The target is a bacterial SDR family oxidoreductase: MSGHFEGGVCVVTGGASGIGRAVGEALARAGAVVVLADRDSERLAAARESLVEHAGRVECATVDVMRQQEVQHLIEEAASRHGRLDFLFNNAGVGGTLPIGEATLEQWRRIVDLNLWGVIYGIHAALPIMRRQGGGHLVNTASVAGLVPFPYQSLYCTTKFGIVGLSEALRYELAADGIRVSVVCPGNVATRIFETSLMGDPVAGRAPDDSITADEAARTILDAVAAGEGIIAFPEGPKHLWDVYRTAPEQVAEYMLGLADQRRSAYATDDAEALFRPRRLGDG

The starting design is an 87-residue helical minibinder: SDKEFRLRLKYLQSILDEFEEMAESEVLQEMLEEIREMQAELEELIEELEDAGDDEEERNRLMDKIDDQFARIDDKMEELWNEIQSQ

Predicted complex (target, then binder):
């Protein structure tokens, strides 16, 4: 990171857990001023306590990203309090794995409100500030499921493809304003549950080689952001799947039809492990 | 449908069962019991959601609580895993 974030004013949504927390912690250790935003005020307090050595540079804000006015206030307050806004990490989101025939319109509205509108509200609030500054960096969290579609994740893919499309369009559009845009497309990042699932038999200690920790993800993200990269896809397995999707889509189709059969059977038989166990991407 | 939440909880329970097979110390057993209680609370929230019918405002409120409880359980599972690895 070589001092790229030193003294920078950073806002991280979804900052109390997972990738968002790891990014916020790495930013604080890199000398940034960090506003961690999340709906869960108790976990925000815990995250801040782990950074007590940087307490003068770490702030917490309780924010529901589905509420436009709360996001607007978060962004405006951060910029007003610190005189600028250098980085906005729009990271809040939820997953979803279910058959399309069982998805209610309520579930559709909720995942769109959280994953997609939450990012849109952050961009909308930050853009006039960053234009006035003549610079800034928007960093939006999508997924490998925003680059390659997965069966039984159609609601999730809809929102994550939307974030990728939005981010790439703005990366070109806002370059003349000195504003950078990056979209983060993680695959098998070991959030705490997925890390244990990816390891398989814990006694044997075997995990797919293509999984990484939240701390490793944060380092990958911040290195790529400092380098000004547009699409930040990781780890290597998901990145390879995306390469194949672009160059030999029939191979991905064969893989996805197999995954669809597996997920159909798992869902029909209430086989939670088969449904949620991370697959090593690219193994077909 | 709300079935996804139940399947996710079932998956978490299976992971915790794997951890229990590795955990012999009194400290690990206390951590396991705490997580089991949090999973029971999560199951109660899912039952309330299933019983909420078409009340969208109530359903959204419950889904917020369910998402938060999943995240809290994730935090505790990581603490447990780190403690297991330290032995």

The site has two parts. Binder helix 1 lies against target Y267, D270, A272, E273 and F276, and reaches the loop at G96 and T97. Binder helix 3 crosses a highly charged surface that includes target R39, D40, R43, E106, R110 and R192. All structures and binding outcomes described here are computed, and none has been measured.

Trial 1 makes the mutation Y11->K in helix 1, where the tyrosine rests against target A272, E273 and F276. With this mutation, the predicted affinity for the target falls sharply. The variant cannot be placed on the target with confidence, so the lysine's contacts are unknown. A flexible, charged chain is probably a poor substitute for the broad face of an aromatic ring. The starting design remains the current lead.

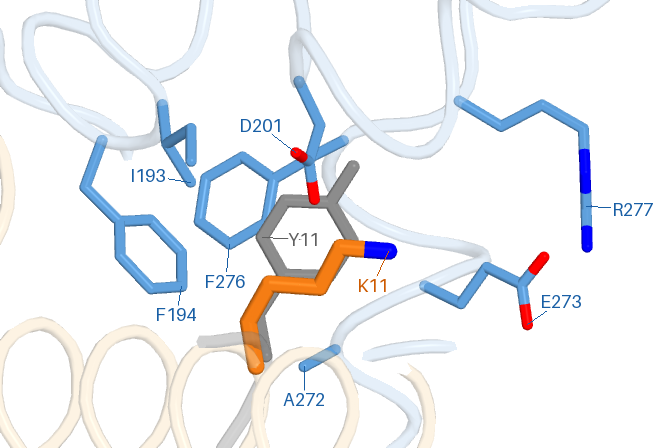
Binder Y11->K near target A272, E273 and F276, with the old side chain in gray, the new one in orange and target residues in blue. Dashes in these pictures mark polar contacts in a single prediction; some don't hold up in repeat predictions, and the text doesn't count them.

Trial 2 introduces L7->S one helical turn away, replacing a leucine that contacts target Y267, D270 and F276. According to the prediction, this variant binds far worse than the current lead, and it is dropped. No reliable bound arrangement emerges. Serine is likely too small and polar to cover the two aromatic side chains as leucine does.

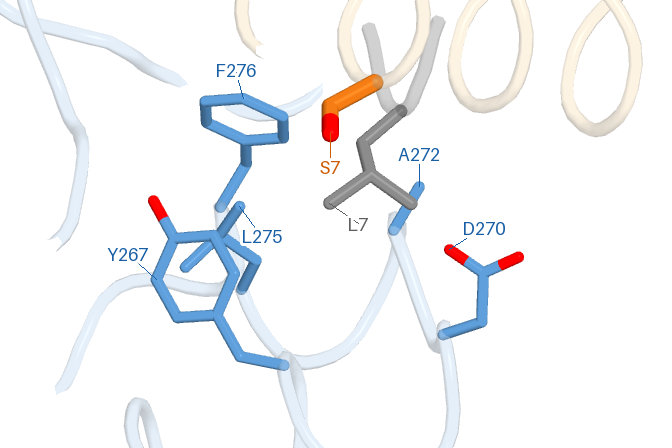
Binder L7->S beside target Y267, D270 and F276.

Trial 3 tests N82->K near the end of helix 3, where the asparagine has no consistent contact with the target. The prediction flags a gain in affinity, and the variant becomes the current lead. The lysine only grazes target D215, although their opposite charges may help. Elsewhere, binder E18 trades its proximity to the acidic target E273 for a salt bridge with R206, and binder F70 meets target F194, so part of the benefit may be indirect.

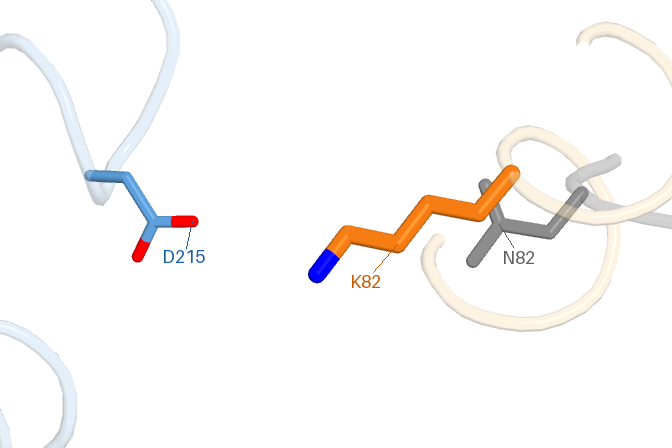
Binder N82->K with target D215.

Trial 4 combines F70->V and D75->N in helix 3. The phenylalanine lies against target F194, while the aspartate touches target S17 and forms salt bridges with R43 and R192. Predicted binding stays about where it was, and the pair is not kept. Valine still reaches target F194, and asparagine hydrogen-bonds to the backbone of target A16 and G18. These bonds may compensate for the lost salt bridges, but the effects of the two mutations cannot be separated.

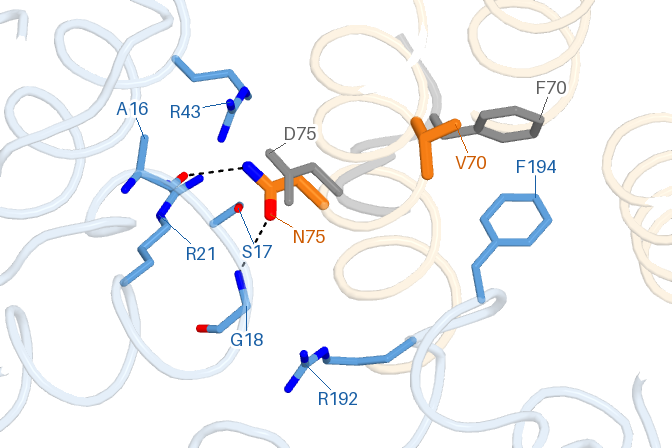
Binder F70->V and D75->N among target A16, S17, G18, R43, R192 and F194.

Trial 5 makes R8->Q in helix 1, where the arginine leans on target F194 and F276. The variant is predicted to be about as good a binder as the current lead, which stays in place. Glutamine touches both rings too, suggesting that contact along the side chain matters more here than a positive charge.

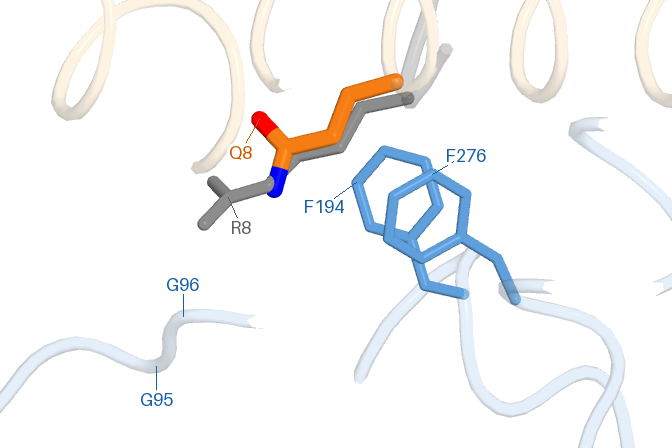
Binder R8->Q near target G95, G96, F194 and F276.

Trial 6 pairs Y11->D with R59->H. In the current lead, the tyrosine contacts target I193, A272, E273, F276 and R277, and the helix 3 arginine forms a salt bridge with target E106. In this variant, the modelled association with the target is far weaker, and both mutations are discarded. The complex is too uncertain for new contacts to be assigned. Given trial 1, loss of the tyrosine is the likelier cause, though the histidine may contribute.

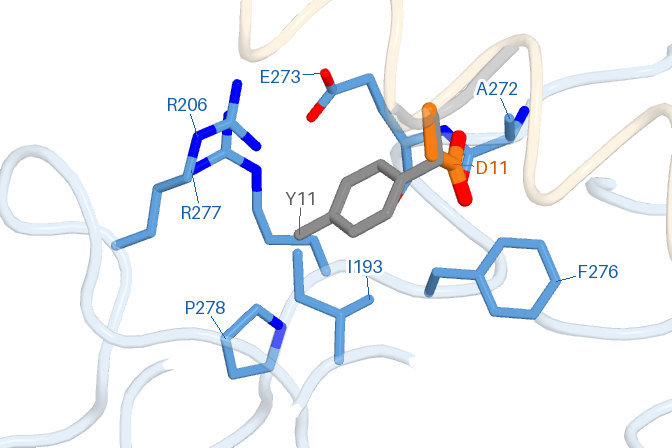
Binder Y11->D, overlaid on the earlier design's pose, with target I193, A272, E273, F276 and R277.

Trial 7 introduces R72->F in helix 3, where the arginine lies against target R43. With this mutation, the computed affinity rises, and the variant becomes the current lead, carrying K82 with it. Phenylalanine keeps the contact with target R43. An aromatic ring plausibly suits that arginine better than a second positive charge does, since it can stack against the guanidinium group without repulsion. Binder D74 also gains a hydrogen bond to the backbone of target R192.

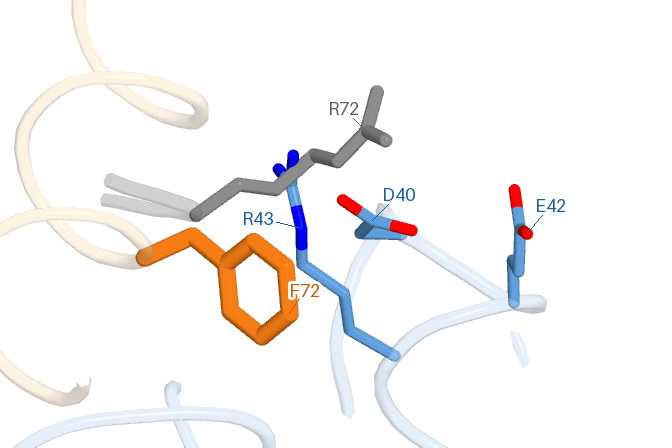
Binder R72->F beside target D40, E42 and R43.

Trial 8 combines E4->L and E56->R. Binder E4 in helix 1 fits against target G96 and T97 and hydrogen-bonds to the T97 backbone, while binder E56 in helix 3 sits near the like-charged target E106. According to the prediction, the variant binds far worse than the current lead, and it is set aside. Leucine only brushes target T97, L275 and F276, and arginine contacts target E106. Because the arginine removes an apparent repulsion, the lost grip on the loop is the more plausible cause, although neither mutation is tested alone.

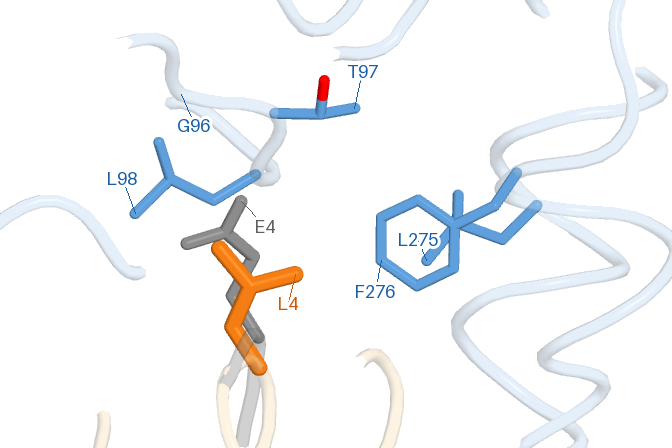
Binder E4->L near target G96, T97, L275 and F276.

Trial 9 changes two neighbors in helix 1, E18->K and F19->L. The glutamate forms a salt bridge with target R206 and lies near E273, and the phenylalanine touches target V203. The prediction flags little change in affinity, so the current lead stands. Both new side chains contact target L198, and the lysine also reaches M199. This alternative packing may offset the lost salt bridge.

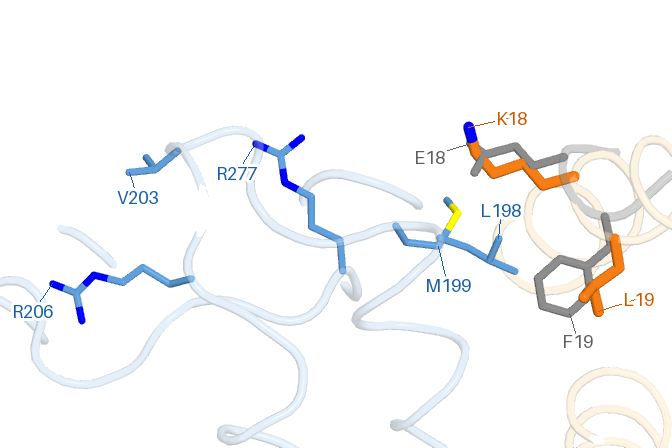
Binder E18->K and F19->L with target L198, M199, V203 and R206.

Trial 10 makes L12->A, shortening a helix 1 side chain that rests on target F194. Binding is expected to stay roughly level, and the mutation is not carried forward. Alanine makes no lasting contact with the target, while binder I15 shifts from target I193 to F194. The leucine's contact appears dispensable, perhaps because this neighbor can stand in for it.

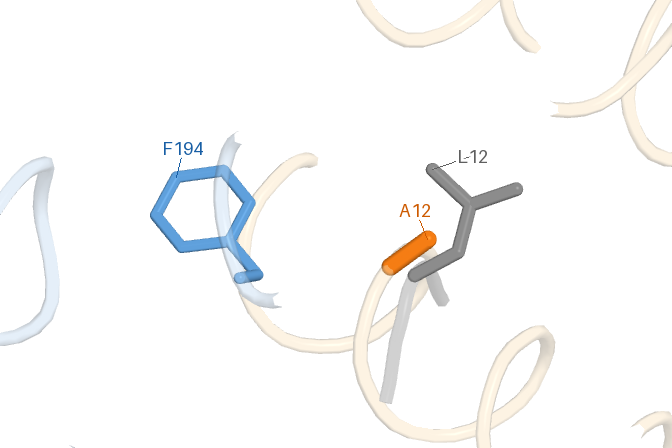
Binder L12->A with target F194.

Trial 11 tests N60->Y with D64->E in helix 3. The asparagine lightly touches target E106 and R110. The aspartate forms salt bridges with target R39 and R110, but also lies near the target's own D64. The variant is predicted to be a worse binder than the current lead and is not kept. Tyrosine settles against target M66, E106 and R110, while glutamate loses both salt bridges and remains close to target D64. Keeping the repulsion without the compensating attraction may explain the loss, though the bulky tyrosine could also be responsible.

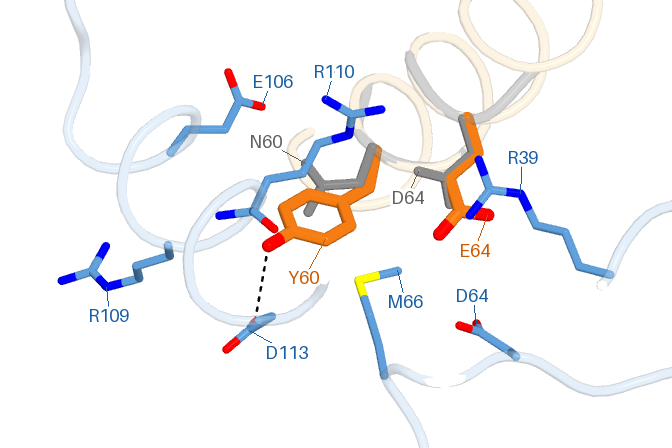
Binder N60->Y and D64->E among target R39, D64, M66, E106 and R110.

Trial 12 pairs M63->Q with D64->N. The methionine lies against target E106 and R110, beside the aspartate that bridges target R39 and R110. In this variant, the modelled association with the target is stronger, and it becomes the current lead. Glutamine hydrogen-bonds to target E106, and asparagine to target R39 and R110. Neutral amides may suit this patch of mixed charges because they can bond to acids and bases alike without repelling target D64. The gain cannot be assigned to either mutation alone.

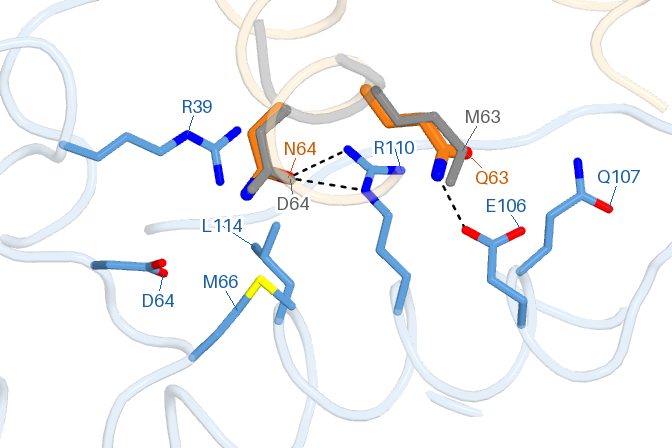
Binder M63->Q and D64->N among target R39, D64, E106 and R110.

Trial 13 makes F19->L by itself, at the helix 1 position that touches target V203. With this mutation, the predicted affinity stays about where it was, and the current lead is retained. Leucine keeps the same contact, so a nonpolar side chain without a ring seems sufficient.

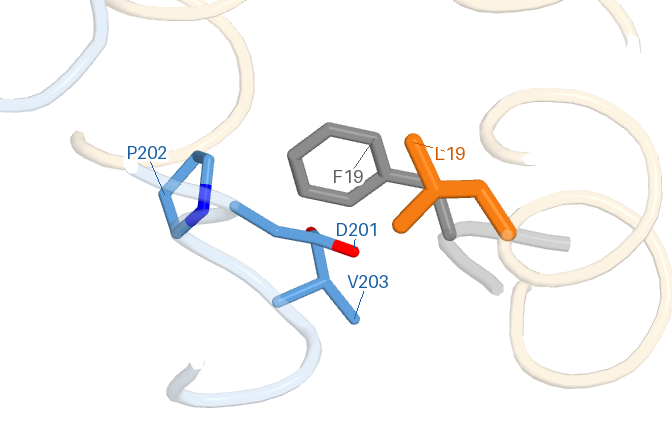
Binder F19->L near target D201, P202 and V203.

Trial 14 introduces D67->Y in helix 3, where the aspartate contacts target V94 and forms a salt bridge with R110. According to the prediction, the variant binds worse than the current lead, so the aspartate stays. Tyrosine still touches target V94 and also reaches F194, but the salt bridge is gone. The added nonpolar contact apparently does not repay the loss of a charged partner for target R110.

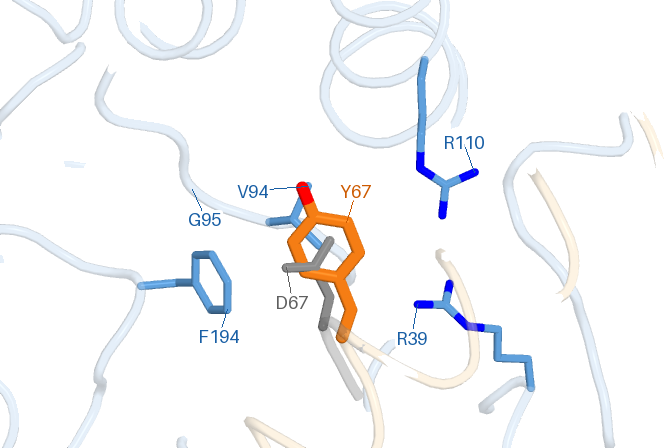
Binder D67->Y with target V94, R110 and F194.

Trial 15 tests E18->K alone, replacing the glutamate that touches target V203 and pairs with R206. The prediction flags essentially no change in affinity, and the mutation is not adopted. Lysine again lies against target L198 and M199, while binder Y11 gains contacts with target E195 and M199. The target loop seems able to accommodate either charge through different contacts.

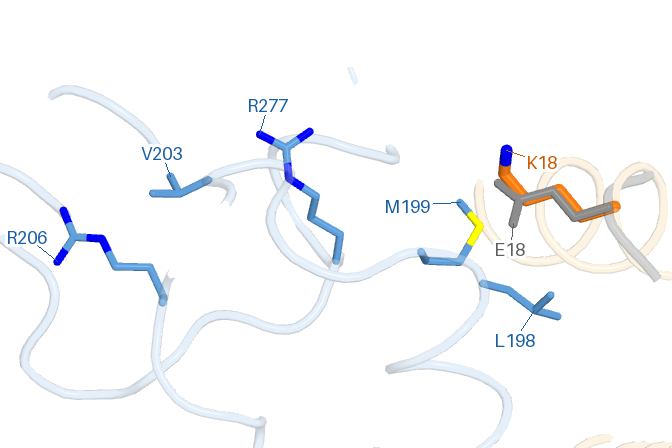
Binder E18->K near target L198, M199, V203 and R206.

Trial 16 combines E18->K with L28->A. Binder E18 again starts against target V203 and R206, whereas L28 in helix 2 has no regular target partner. Computed binding stays about level, and neither mutation is kept. The lysine contacts target L198 and M199 as before, and the alanine has no regular partner either. Comparison with trial 15 suggests that shortening residue 28 has little effect on the interface.

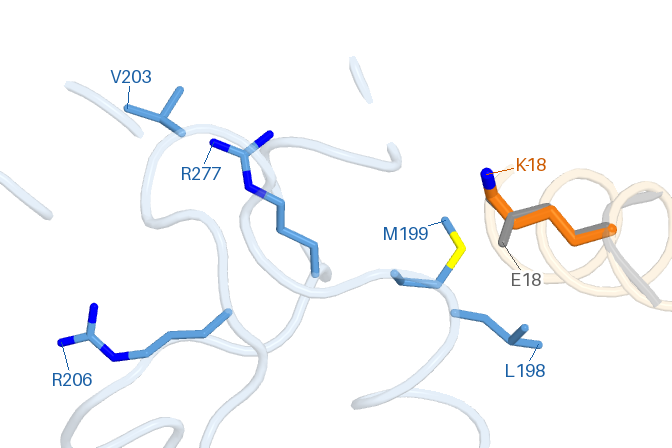
Binder E18->K with target L198, M199, V203, R206 and R277.

The best design overall comes from trial 12. It carries M63->Q, D64->N, R72->F and N82->K, has a confidently modelled interface, and is predicted to bind far better than the starting design.

Its sequence is: SDKEFRLRLKYLQSILDEFEEMAESEVLQEMLEEIREMQAELEELIEELEDAGDDEEERNRLQNKIDDQFAFIDDKMEELWKEIQSQ

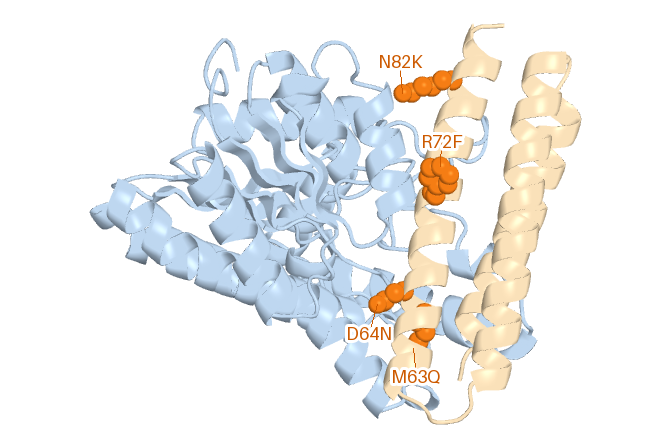
The whole final complex, with the target in pale blue, the binder in pale orange and the side chains that differ from the start as orange spheres.

On helix 1, the predictions favor a nonpolar leucine at position 7 against target Y267 and F276, and a tyrosine at position 11 across target A272, E273 and F276. They probably also favor glutamate at position 4 for its hydrogen bond to the target T97 backbone, although that evidence comes from a double mutation. Binder positions 8, 12, 18 and 19 tolerate the replacements tried.

On helix 3, the predictions favor side chains matched to the local charges: aspartate at 67 for target R110, an aromatic ring at 72 for target R43, lysine at 82 near target D215, and neutral amides together at 63 and 64 for target E106, R39 and R110. They argue against a small polar residue at 7, a charged residue at 11, the combination of leucine at 4 with arginine at 56, and bulkier replacements around 60, 64 and 67 that add packing at the expense of polar bonds to the target's arginines.